Target, a Pasteurellaceae lysozyme: MKISEKGINHIIRDEGERLMAYQDIVGIWTIGVGHTGFVDGKPVARGMTITKEKSREILKVDLARFEKAVNANVKVPLTQNQFDALVSLAFNIGEGAFSRSTLVRKLNAGDYQGASQQFLVWKNAGGKVSQGLLNRRKREKALFDE

Starting antibody Fv: VH: QVQLQESGPGLVAPSQSLSITCTVSGFSLTPYLDNWVRQPPGKGLEWLGMIDDDGFTLYNSALKSRLSISKDNSKSQVFLKMNSLHTDDTARYYCARTYLLALAYWGQGTTVTVSS VL: DIVLTQSPASLSASVGETVTITCRASGNVYTQLAWYQQKQGKSPQLLVYYANKLADGVPSRFSGSGSGTQYSLKINSLQPDDFGSYYCQHFYSLRTFGGGTKLEIK

Predicted structure:
């Protein structure tokens, strides 16, 4: 499966979109929709700018590995909304954490409601509950449950 | 074809523990789950729990505190343990393996009677 | 937990008749519903999975339908071998069986 435009819009809303490079809370250079590393072979750095069209192109490329992670690790049928929600979660927590999660294990055992509740466990930043992450998890859970 | 066979104690006293073994043979497409289901005499089917290849378990919420499912992949065996037996735990106990999450392969079942 | 309510609980019918058994879920199971046949003294056998897909070797006179919270098993032209008990089961939130429907010869 591939993420829908609805799912992409959910990710952009949750991550925000920045067309000029900035440093995140840990000091990592970031641009577009949570993008780090390189843009057209150049490292993301102070003063770099991109167009909105380029930002969306980068996001679709960045999402591909998380789409692959969901497709490879979830062995049960998904609705489009469920797939989109899972890609959004994997994008935020990382493919490694996603693939090892209790959420994926419950889902593969045919416990979709138990998997839905597992979105809410991914709420911590720096060892503390982040209300922002919890609110994001609630939105992702609502999309999964639609 | 996948074949499953249950082996259990037959008669067990109340308050004791029940242990049943499911032996699986034949080739099965992955992914699959091994499940336990019981049926009291003259009554319907009740799902008890499941185990995956890695030992991840899920249980019927009403029975979870009394149930333990484990496996030995080297012997192709799945185990059900139920503690604190009551007479209403008298049932035929089945193991079943999934195909596309549906319970496609069933053992013949083994009857367990809980009586003093 | 999602509860399945089957109706009728029992049913008498003649060979050659067409019967329908229903299964109502307390919440959406997204077509993740199976039907099983159990003949007297035997293990259950899978008939239908994902609401409308026939298991291998099941005669085409069996059919499943439904979505959301409402599901049905239809048996056209009943044969002597079709008498027994029928159970629905969802596998969306863990697994729960319906209460069963006993189909008896009239």
């Amino acid at each position: 499966m591939k993420i829908s435009e609805k799912g992409i819009n959910h990710i952009i809303r949750d991550e925000g979109e920045r067309l000029m490079a900035y440093q995140d809370i840990v000091g990592i250079w970031t641009i577009g929709v949570g993008h780090t590393g390189f843009v057209d072979g150049k490292p993301v750095a102070r003063g770099m700018t991109i167009t909105k069209e380029k930002s969306r192109e980068i996001l679709k490329v960045d999402l591909a590995r998380f789409e692959k992670a969901v497709n490879a690790n979830v062995k049960v049928p998904l609705t489009q909304n469920q797939f989109d929600a899972l890609v959004s979660l994997a994008f935020n927590i990382g493919e490694g954490a996603f693939s090892r999660s209790t959420l994926v294990r419950k889902l593969n055992a045919g416990d979709y409601q138990g998997a839905s509740q597992q979105f809410l466990v991914w709420k911590n930043a720096g060892g503390k509950v982040s209300q922002g992450l919890l609110n994001r998890r609630k939105r992702e859970k609502a999309l999964f449950d639609e | 074809q996948v074949q499953l066979q249950e082996s259990g104690p037959g008669l067990v006293a109340p308050s004791q523990s029940l242990s049943i073994t499911c032996t699986v043979s034949g080739f099965s497409l992955t992914p699959y789950l091994d499940n336990w289901v019981r049926q009291p005499p003259g009554k319907g089917l009740e799902w008890l729990g499941m185990i995956d290849d890695d030992g991840f378990t899920l249980y019927n919420s009403a029975l979870k505190s009394r149930l333990s499912i484990s496996k030995d992949n080297s012997k192709s065996q799945v185990f059900l343990k139920m503690n604190s037996l009551h007479t209403d735990d008298t049932a035929r106990y089945y193991c079943a393996r999934t195909y596309l999450l549906a319970l496609a392969y069933w053992g013949q079942g083994t009857t367990v009677t809980v009586s003093s | 937990d999602i509860v399945l309510t089957q109706s009728p609980a029992s049913l008498s019918a003649s060979v050659g008749e067409t019967v329908t058994i229903t299964c109502r879920a307390s919440g959406n199971v997204y077509t993740q519903l199976a039907w099983y046949q159990q003949k007297q003294g035997k293990s259950p056998q899978l008939l239908v999975y994902y609401a409308n897909k026939l298991a291998d070797g099941v005669p085409s006179r069996f059919s499943g339908s439904g979505s959301g919270t409402q599901y049905s098993l239809k048996i056209n032209s009943l044969q002597p071998d079709d008498f027994g008990s029928y159970y629905c089961q969802h596998f969306y939130s863990l697994r729960t069986f319906g209460g069963g429907t006993k189909l008896e010869i009239k």

The site comprised the target's Lys75 to Gln82 region, the stretch from Arg105 to Gln113, and the C-terminal Phe144 to Glu146. Numbering is sequential along each chain, and residues not marked heavy-chain or light-chain are the target's. All structures and binding effects were computed, and none was measured.

The first mutant combined heavy-chain Gly55Leu, at a position without stable contacts, with light-chain Ser93Arg, whose serine hydrogen-bonded to and lay against Gln113. Predicted binding was far worse than that of the starting design. No reliable complex emerged; either larger side chain may have been hard to accommodate.

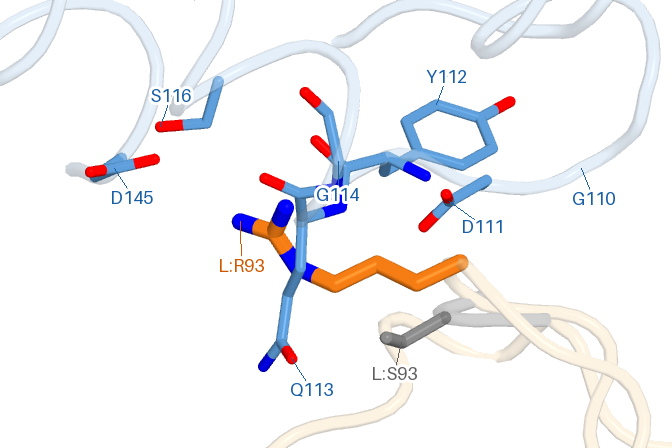
Light-chain Ser93Arg overlaid on the earlier pose near Asp111 to Gln113, with the old side chain gray, the new one orange and target residues blue. Dashes in these pictures mark polar contacts in a single prediction; a bond that most other predictions lack is treated as absent in the text.

Heavy-chain Gly55Ala was paired with light-chain Leu94Ile, whose leucine touched Asp111 and made a backbone hydrogen bond to Gly110. The modelled grip was about as tight as before. Heavy-chain Ala55 made no lasting contact, and light-chain Ile94 kept Asp111 but lost the hydrogen bond, which was apparently dispensable. Neither swap was retained.

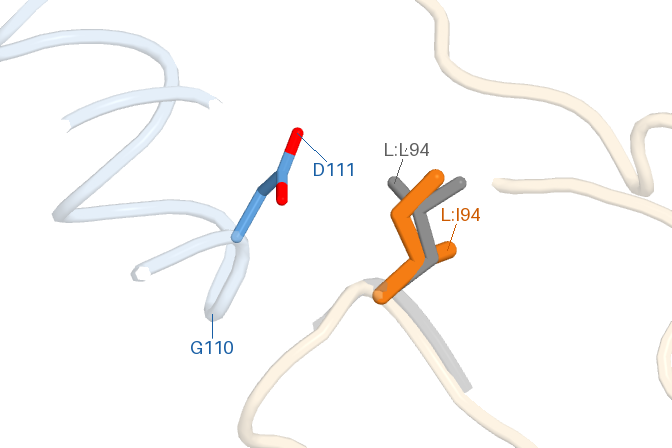
Light-chain Leu94Ile beside Gly110 and Asp111.

Light-chain Tyr30Lys and Gln32Tyr replaced a tyrosine that grazed Asp145 and Glu146 and a glutamine that hydrogen-bonded to and rested on Tyr112. The predicted hold loosened. Light-chain Lys30 bonded to the Asp145 backbone, while light-chain Tyr32 stayed against Tyr112 and bonded to Gln82 and the Pro77 backbone. Light-chain Tyr92 gained contacts with Gln113 but lost its bond to Gln82, so the new ring may have displaced a useful interaction.

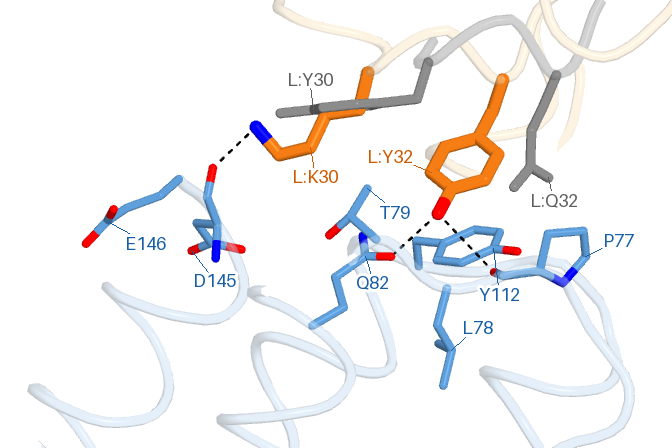
Light-chain Gln32Tyr and Tyr30Lys with Pro77, Gln82, Tyr112, Asp145 and Glu146.

Heavy-chain Asp52Thr and Leu101Ile came with light-chain Leu94Arg. The aspartate had formed a salt bridge with Arg105, the heavy-chain leucine had lain on Val76 and Gly110, and the light-chain leucine had met Gly110 and Asp111. The computed consequence was greatly weakened binding, with no dependable pose. Threonine cannot replace the charge pairing with Arg105, a plausible cause, though the swaps were not separated.

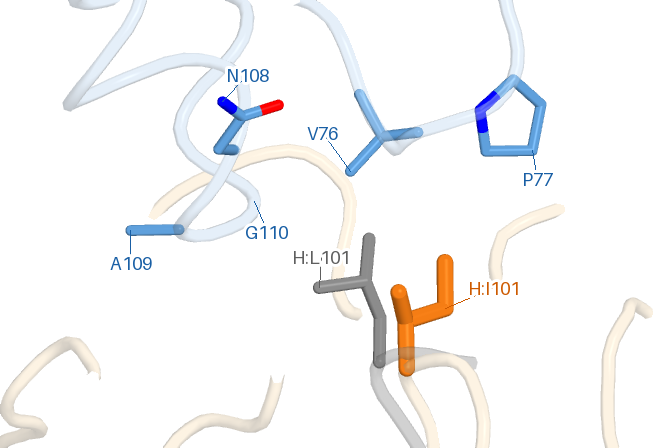
Heavy-chain Leu101Ile overlaid on the earlier pose near Val76 and Gly110.

Heavy-chain Pro31Phe and Asp53Glu altered a proline in CDR-H1 that touched Lys75 and an aspartate without a steady partner. Predicted binding was better than that of the starting design, and this mutant became the best design so far. Heavy-chain Phe31 spread over Lys75, Val76 and Asn108, while heavy-chain Glu53 remained unengaged. Heavy-chain Leu58 also reached Ala109, and light-chain Tyr30 settled against Glu146. The ring's broader coverage may explain the gain, although it was not tested alone.

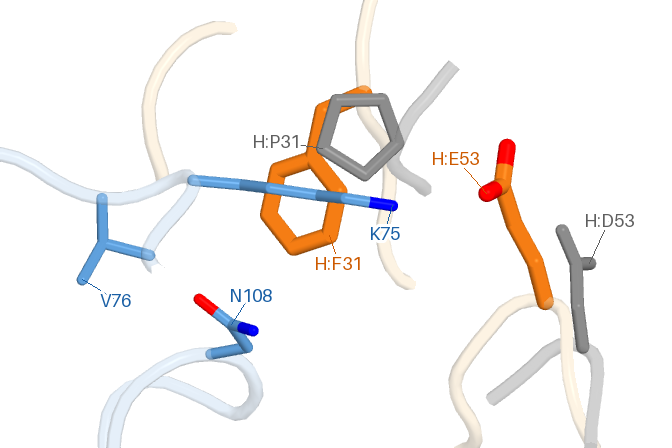
Heavy-chain Pro31Phe and Asp53Glu with Lys75, Val76 and Asn108.

The next mutant carried light-chain Gln32Lys, Asn52Ser and Phe91Leu. The glutamine had bonded to Tyr112, the asparagine had no regular contact, and the phenylalanine had only brushed Gly110 and Tyr112. The expected grip was looser than before. Light-chain Lys32 lay on Tyr112 without the hydrogen bond, and the other two positions changed little. Nearby, light-chain Ser93 stopped packing against Gln113 and bonded to Asp111, light-chain Leu94 left Asp111, and heavy-chain Leu101 reached Tyr112. This mixed exchange identified no clear cause.

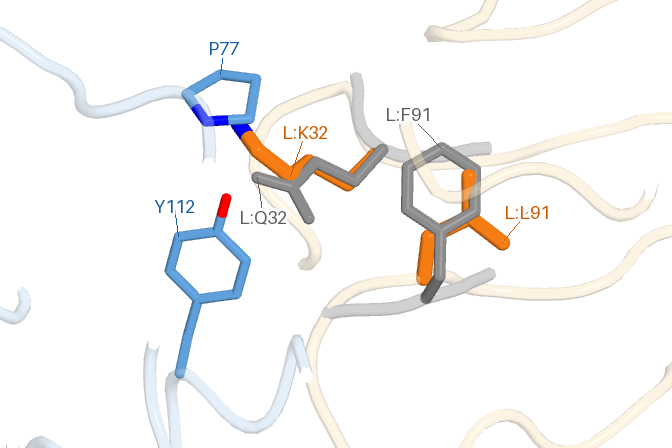
Light-chain Gln32Lys and Phe91Leu, with Pro77 and Tyr112.

Heavy-chain Phe31Pro reversed the earlier swap over Lys75, Val76 and Asn108. It was joined by heavy-chain Leu33Lys, where leucine covered Ala109, and light-chain Ser93Asp, where serine bonded to Gln113. The modelled hold loosened sharply, and no trustworthy pose was found. Proline had been compatible with the starting complex, so suspicion fell more on the new charges, one facing an alanine methyl group and the other an acid near Asp111.

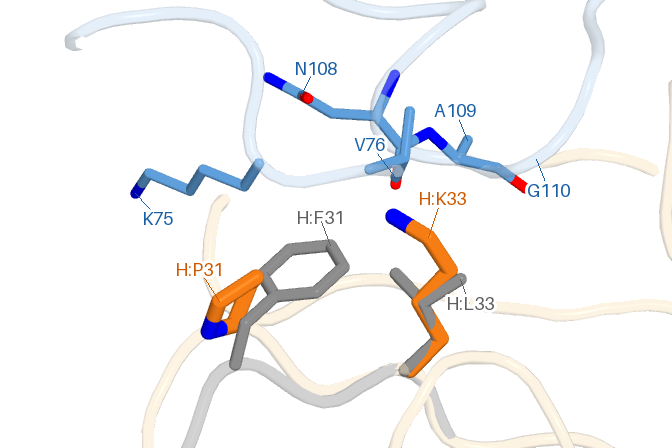
Heavy-chain Phe31Pro and Leu33Lys overlaid on the earlier pose near Lys75, Val76, Asn108 and Ala109.

Heavy-chain Leu101Ser and light-chain Ser93Leu changed the residues facing Val76 and Gly110, and Gln113, respectively. The predicted consequence was severely weakened binding, again without a well-defined complex. Serine would leave a nonpolar patch poorly covered, while leucine, like arginine earlier, may have crowded light-chain position 93.

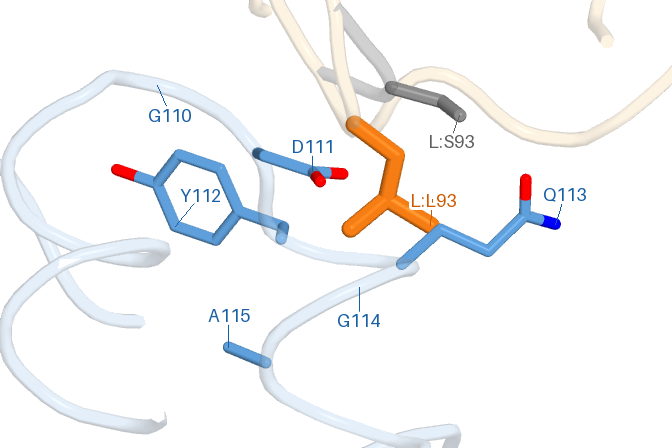
Light-chain Ser93Leu overlaid on the earlier pose near Gly110 to Gln113.

Light-chain Tyr30Lys, Gln32Lys and Ser93Gly were then combined. The tyrosine by now bonded to the backbone of Asp145 and Glu146, the glutamine to Tyr112 and the serine to Gln113. Computed binding was better than that of the best design so far, and all three swaps were carried forward. Light-chain Lys30 kept the backbone bonds, its positive charge probably suiting the acidic C-terminus, and light-chain Lys32 lay on Tyr112. Light-chain Gly93 only skimmed the target and light-chain Leu94 slipped off Asp111, but light-chain Tyr92 gained a backbone bond to Gln113. Each lysine had appeared in a poorer mutant, so the glycine or the combination may have mattered, perhaps by letting CDR-L3 settle closer.

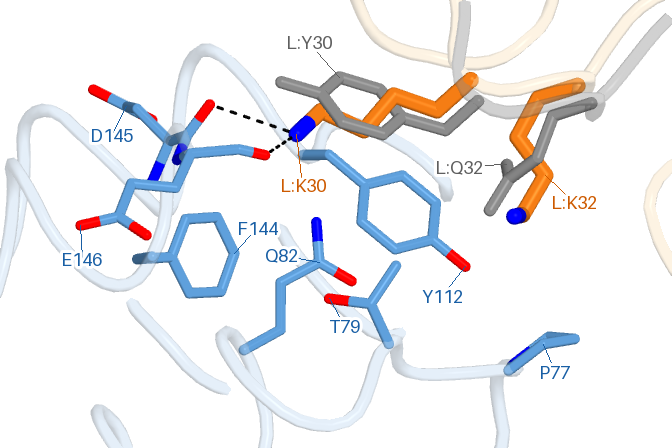
Light-chain Tyr30Lys and Gln32Lys with Pro77, Tyr112, Asp145 and Glu146.

Heavy-chain Phe56Asn replaced a ring lying across Arg105, Lys106 and Ala109, and light-chain Leu94Tyr replaced a leucine now hardly touching Asp111. The predicted grip was far looser than before, and the antibody could not be placed with confidence. Asparagine offers little surface for the aliphatic stems of arginine and lysine, though the bulkier tyrosine may also have interfered.

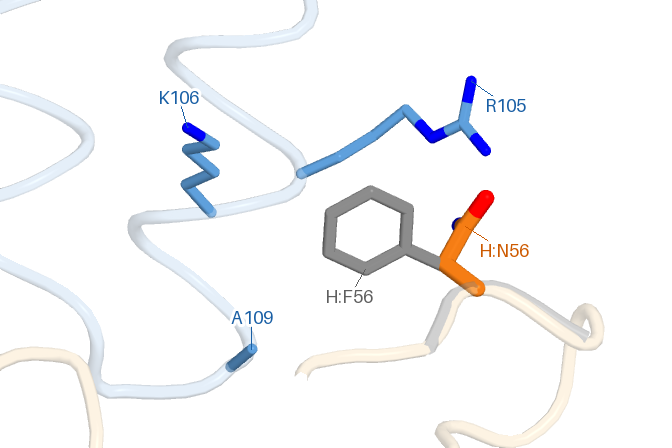
Heavy-chain Phe56Asn overlaid on the earlier pose near Arg105, Lys106 and Ala109.

Heavy-chain Phe56Tyr added a hydroxyl to that same ring, while light-chain Gly93Ser restored a side chain where glycine skimmed Gly110 to Gln113. The computed hold loosened greatly. Heavy-chain Tyr56 kept Arg105 and Ala109 but lost Lys106, and light-chain Ser93 lay against Gln113, which light-chain Ile2 no longer reached. These modest shifts did not fully explain so large a drop; either the hydroxyl or the loss of glycine's flexibility could have contributed.

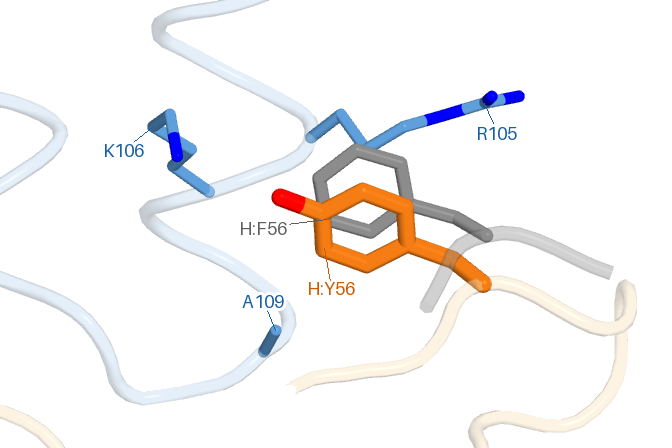
Heavy-chain Phe56Tyr with Arg105, Lys106 and Ala109.

Heavy-chain Leu100Lys, at a CDR-H3 position without persistent contacts, accompanied light-chain Phe91Leu, at the edge of Gly110 and Tyr112. The predicted consequence was strengthened binding, and both swaps entered the best design so far. Neither new residue gained a contact, but light-chain Arg95 now met Gly110 and bonded to its backbone, while heavy-chain Phe31 lost Val76. The benefit was probably indirect, through loop positioning, and depended on context if it came from light-chain Phe91Leu, which had also featured in a poorer mutant.

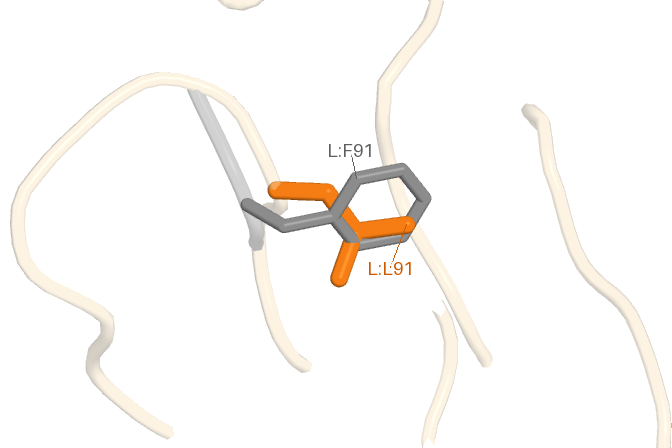
Light-chain Phe91Leu, with no target residue near enough to be drawn.

Heavy-chain Leu33Glu and light-chain Tyr50Phe changed the residues resting on Ala109 and Pro77, respectively. Predicted binding was far worse than that of the best design so far, with no credible pose. Phenylalanine preserved the ring, making the glutamate the likelier cause. Both charges tried at heavy-chain position 33 had now accompanied large losses, consistent with a need for nonpolar cover over Ala109.

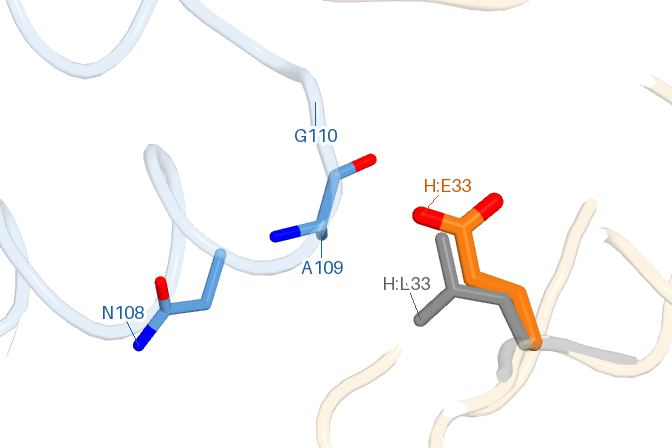
Heavy-chain Leu33Glu overlaid on the earlier pose near Asn108, Ala109 and Gly110.

Heavy-chain Leu101Met, over Val76 and Gly110, was paired with light-chain Tyr92Phe. That tyrosine bonded to Gln82 and engaged Tyr112 and Gln113 through packing and backbone hydrogen bonds. The modelled grip was much looser than before, and the pose was unresolved. Losing the hydroxyl presumably removed the Gln82 bond, although methionine may also have fitted less well than leucine.

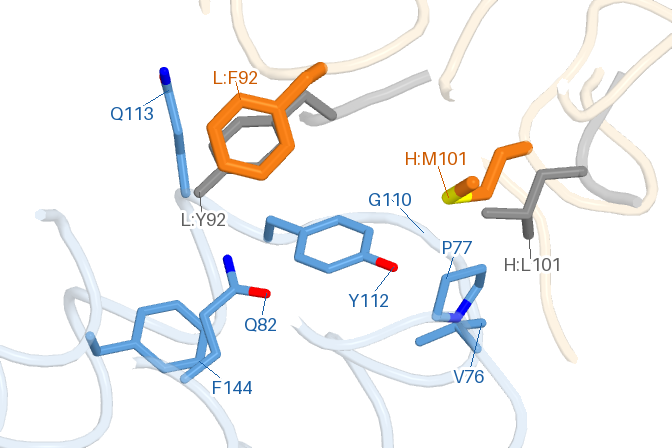
Light-chain Tyr92Phe and heavy-chain Leu101Met with Val76, Gln82, Gly110, Tyr112 and Gln113.

Heavy-chain Phe31Ile and light-chain Tyr50Thr and Tyr92His replaced the rings facing Lys75 and Asn108, Pro77, and Gln82, Tyr112 and Gln113, respectively. The expected hold loosened drastically, leaving no reliable complex. Each replacement was smaller, and histidine may not have reached Gln82, but the individual effects were unknown.

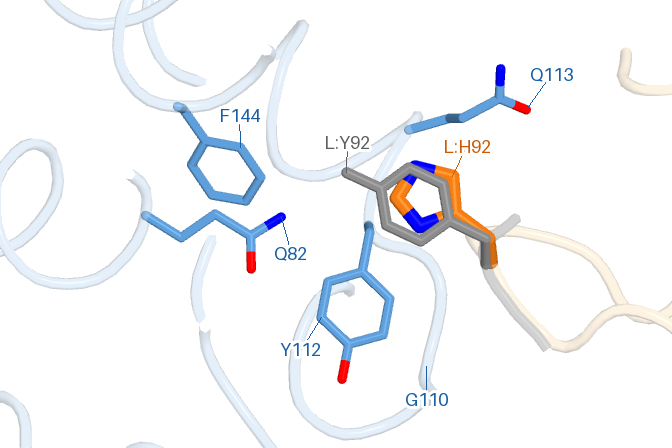
Light-chain Tyr92His overlaid on the earlier pose near Gln82, Tyr112 and Gln113.

The best design overall carried heavy-chain Pro31Phe, Asp53Glu and Leu100Lys and light-chain Tyr30Lys, Gln32Lys, Phe91Leu and Ser93Gly. Its interface was confidently modelled, and its predicted binding was far better than at the start.

Final sequence: VH: QVQLQESGPGLVAPSQSLSITCTVSGFSLTFYLDNWVRQPPGKGLEWLGMIDEDGFTLYNSALKSRLSISKDNSKSQVFLKMNSLHTDDTARYYCARTYKLALAYWGQGTTVTVSS VL: DIVLTQSPASLSASVGETVTITCRASGNVKTKLAWYQQKQGKSPQLLVYYANKLADGVPSRFSGSGSGTQYSLKINSLQPDDFGSYYCQHLYGLRTFGGGTKLEIK

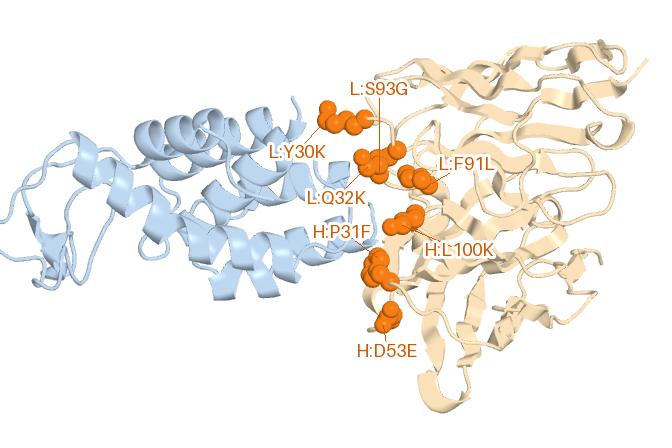
The final complex, with the target pale blue, the antibody pale orange and side chains differing from the start as orange spheres.

Because swaps were always grouped, preferences at single positions remained inferences. On the heavy chain, the predictions favored nonpolar cover: Phe31 against Lys75 and Asn108, Leu33 with Met50 and Leu58 over Ala109, Phe56 across Arg105 and Lys106, and Leu101 on Val76 and Gly110, alongside an acidic Asp52 to pair with Arg105. On the light chain, they favored Tyr92 bridging Gln82, Tyr112 and Gln113, flexible Gly93 beside it, Tyr50 on Pro77, Lys30 at the acidic C-terminus, Lys32 along Pro77 and Tyr112, and Arg95 bonding to the Ala109 and Gly110 backbone. They argued against charge at heavy-chain position 33, added polarity at heavy-chain 56, bulk or charge at light-chain 93 and 94, and even conservative replacements of heavy-chain Leu101 or light-chain Tyr92.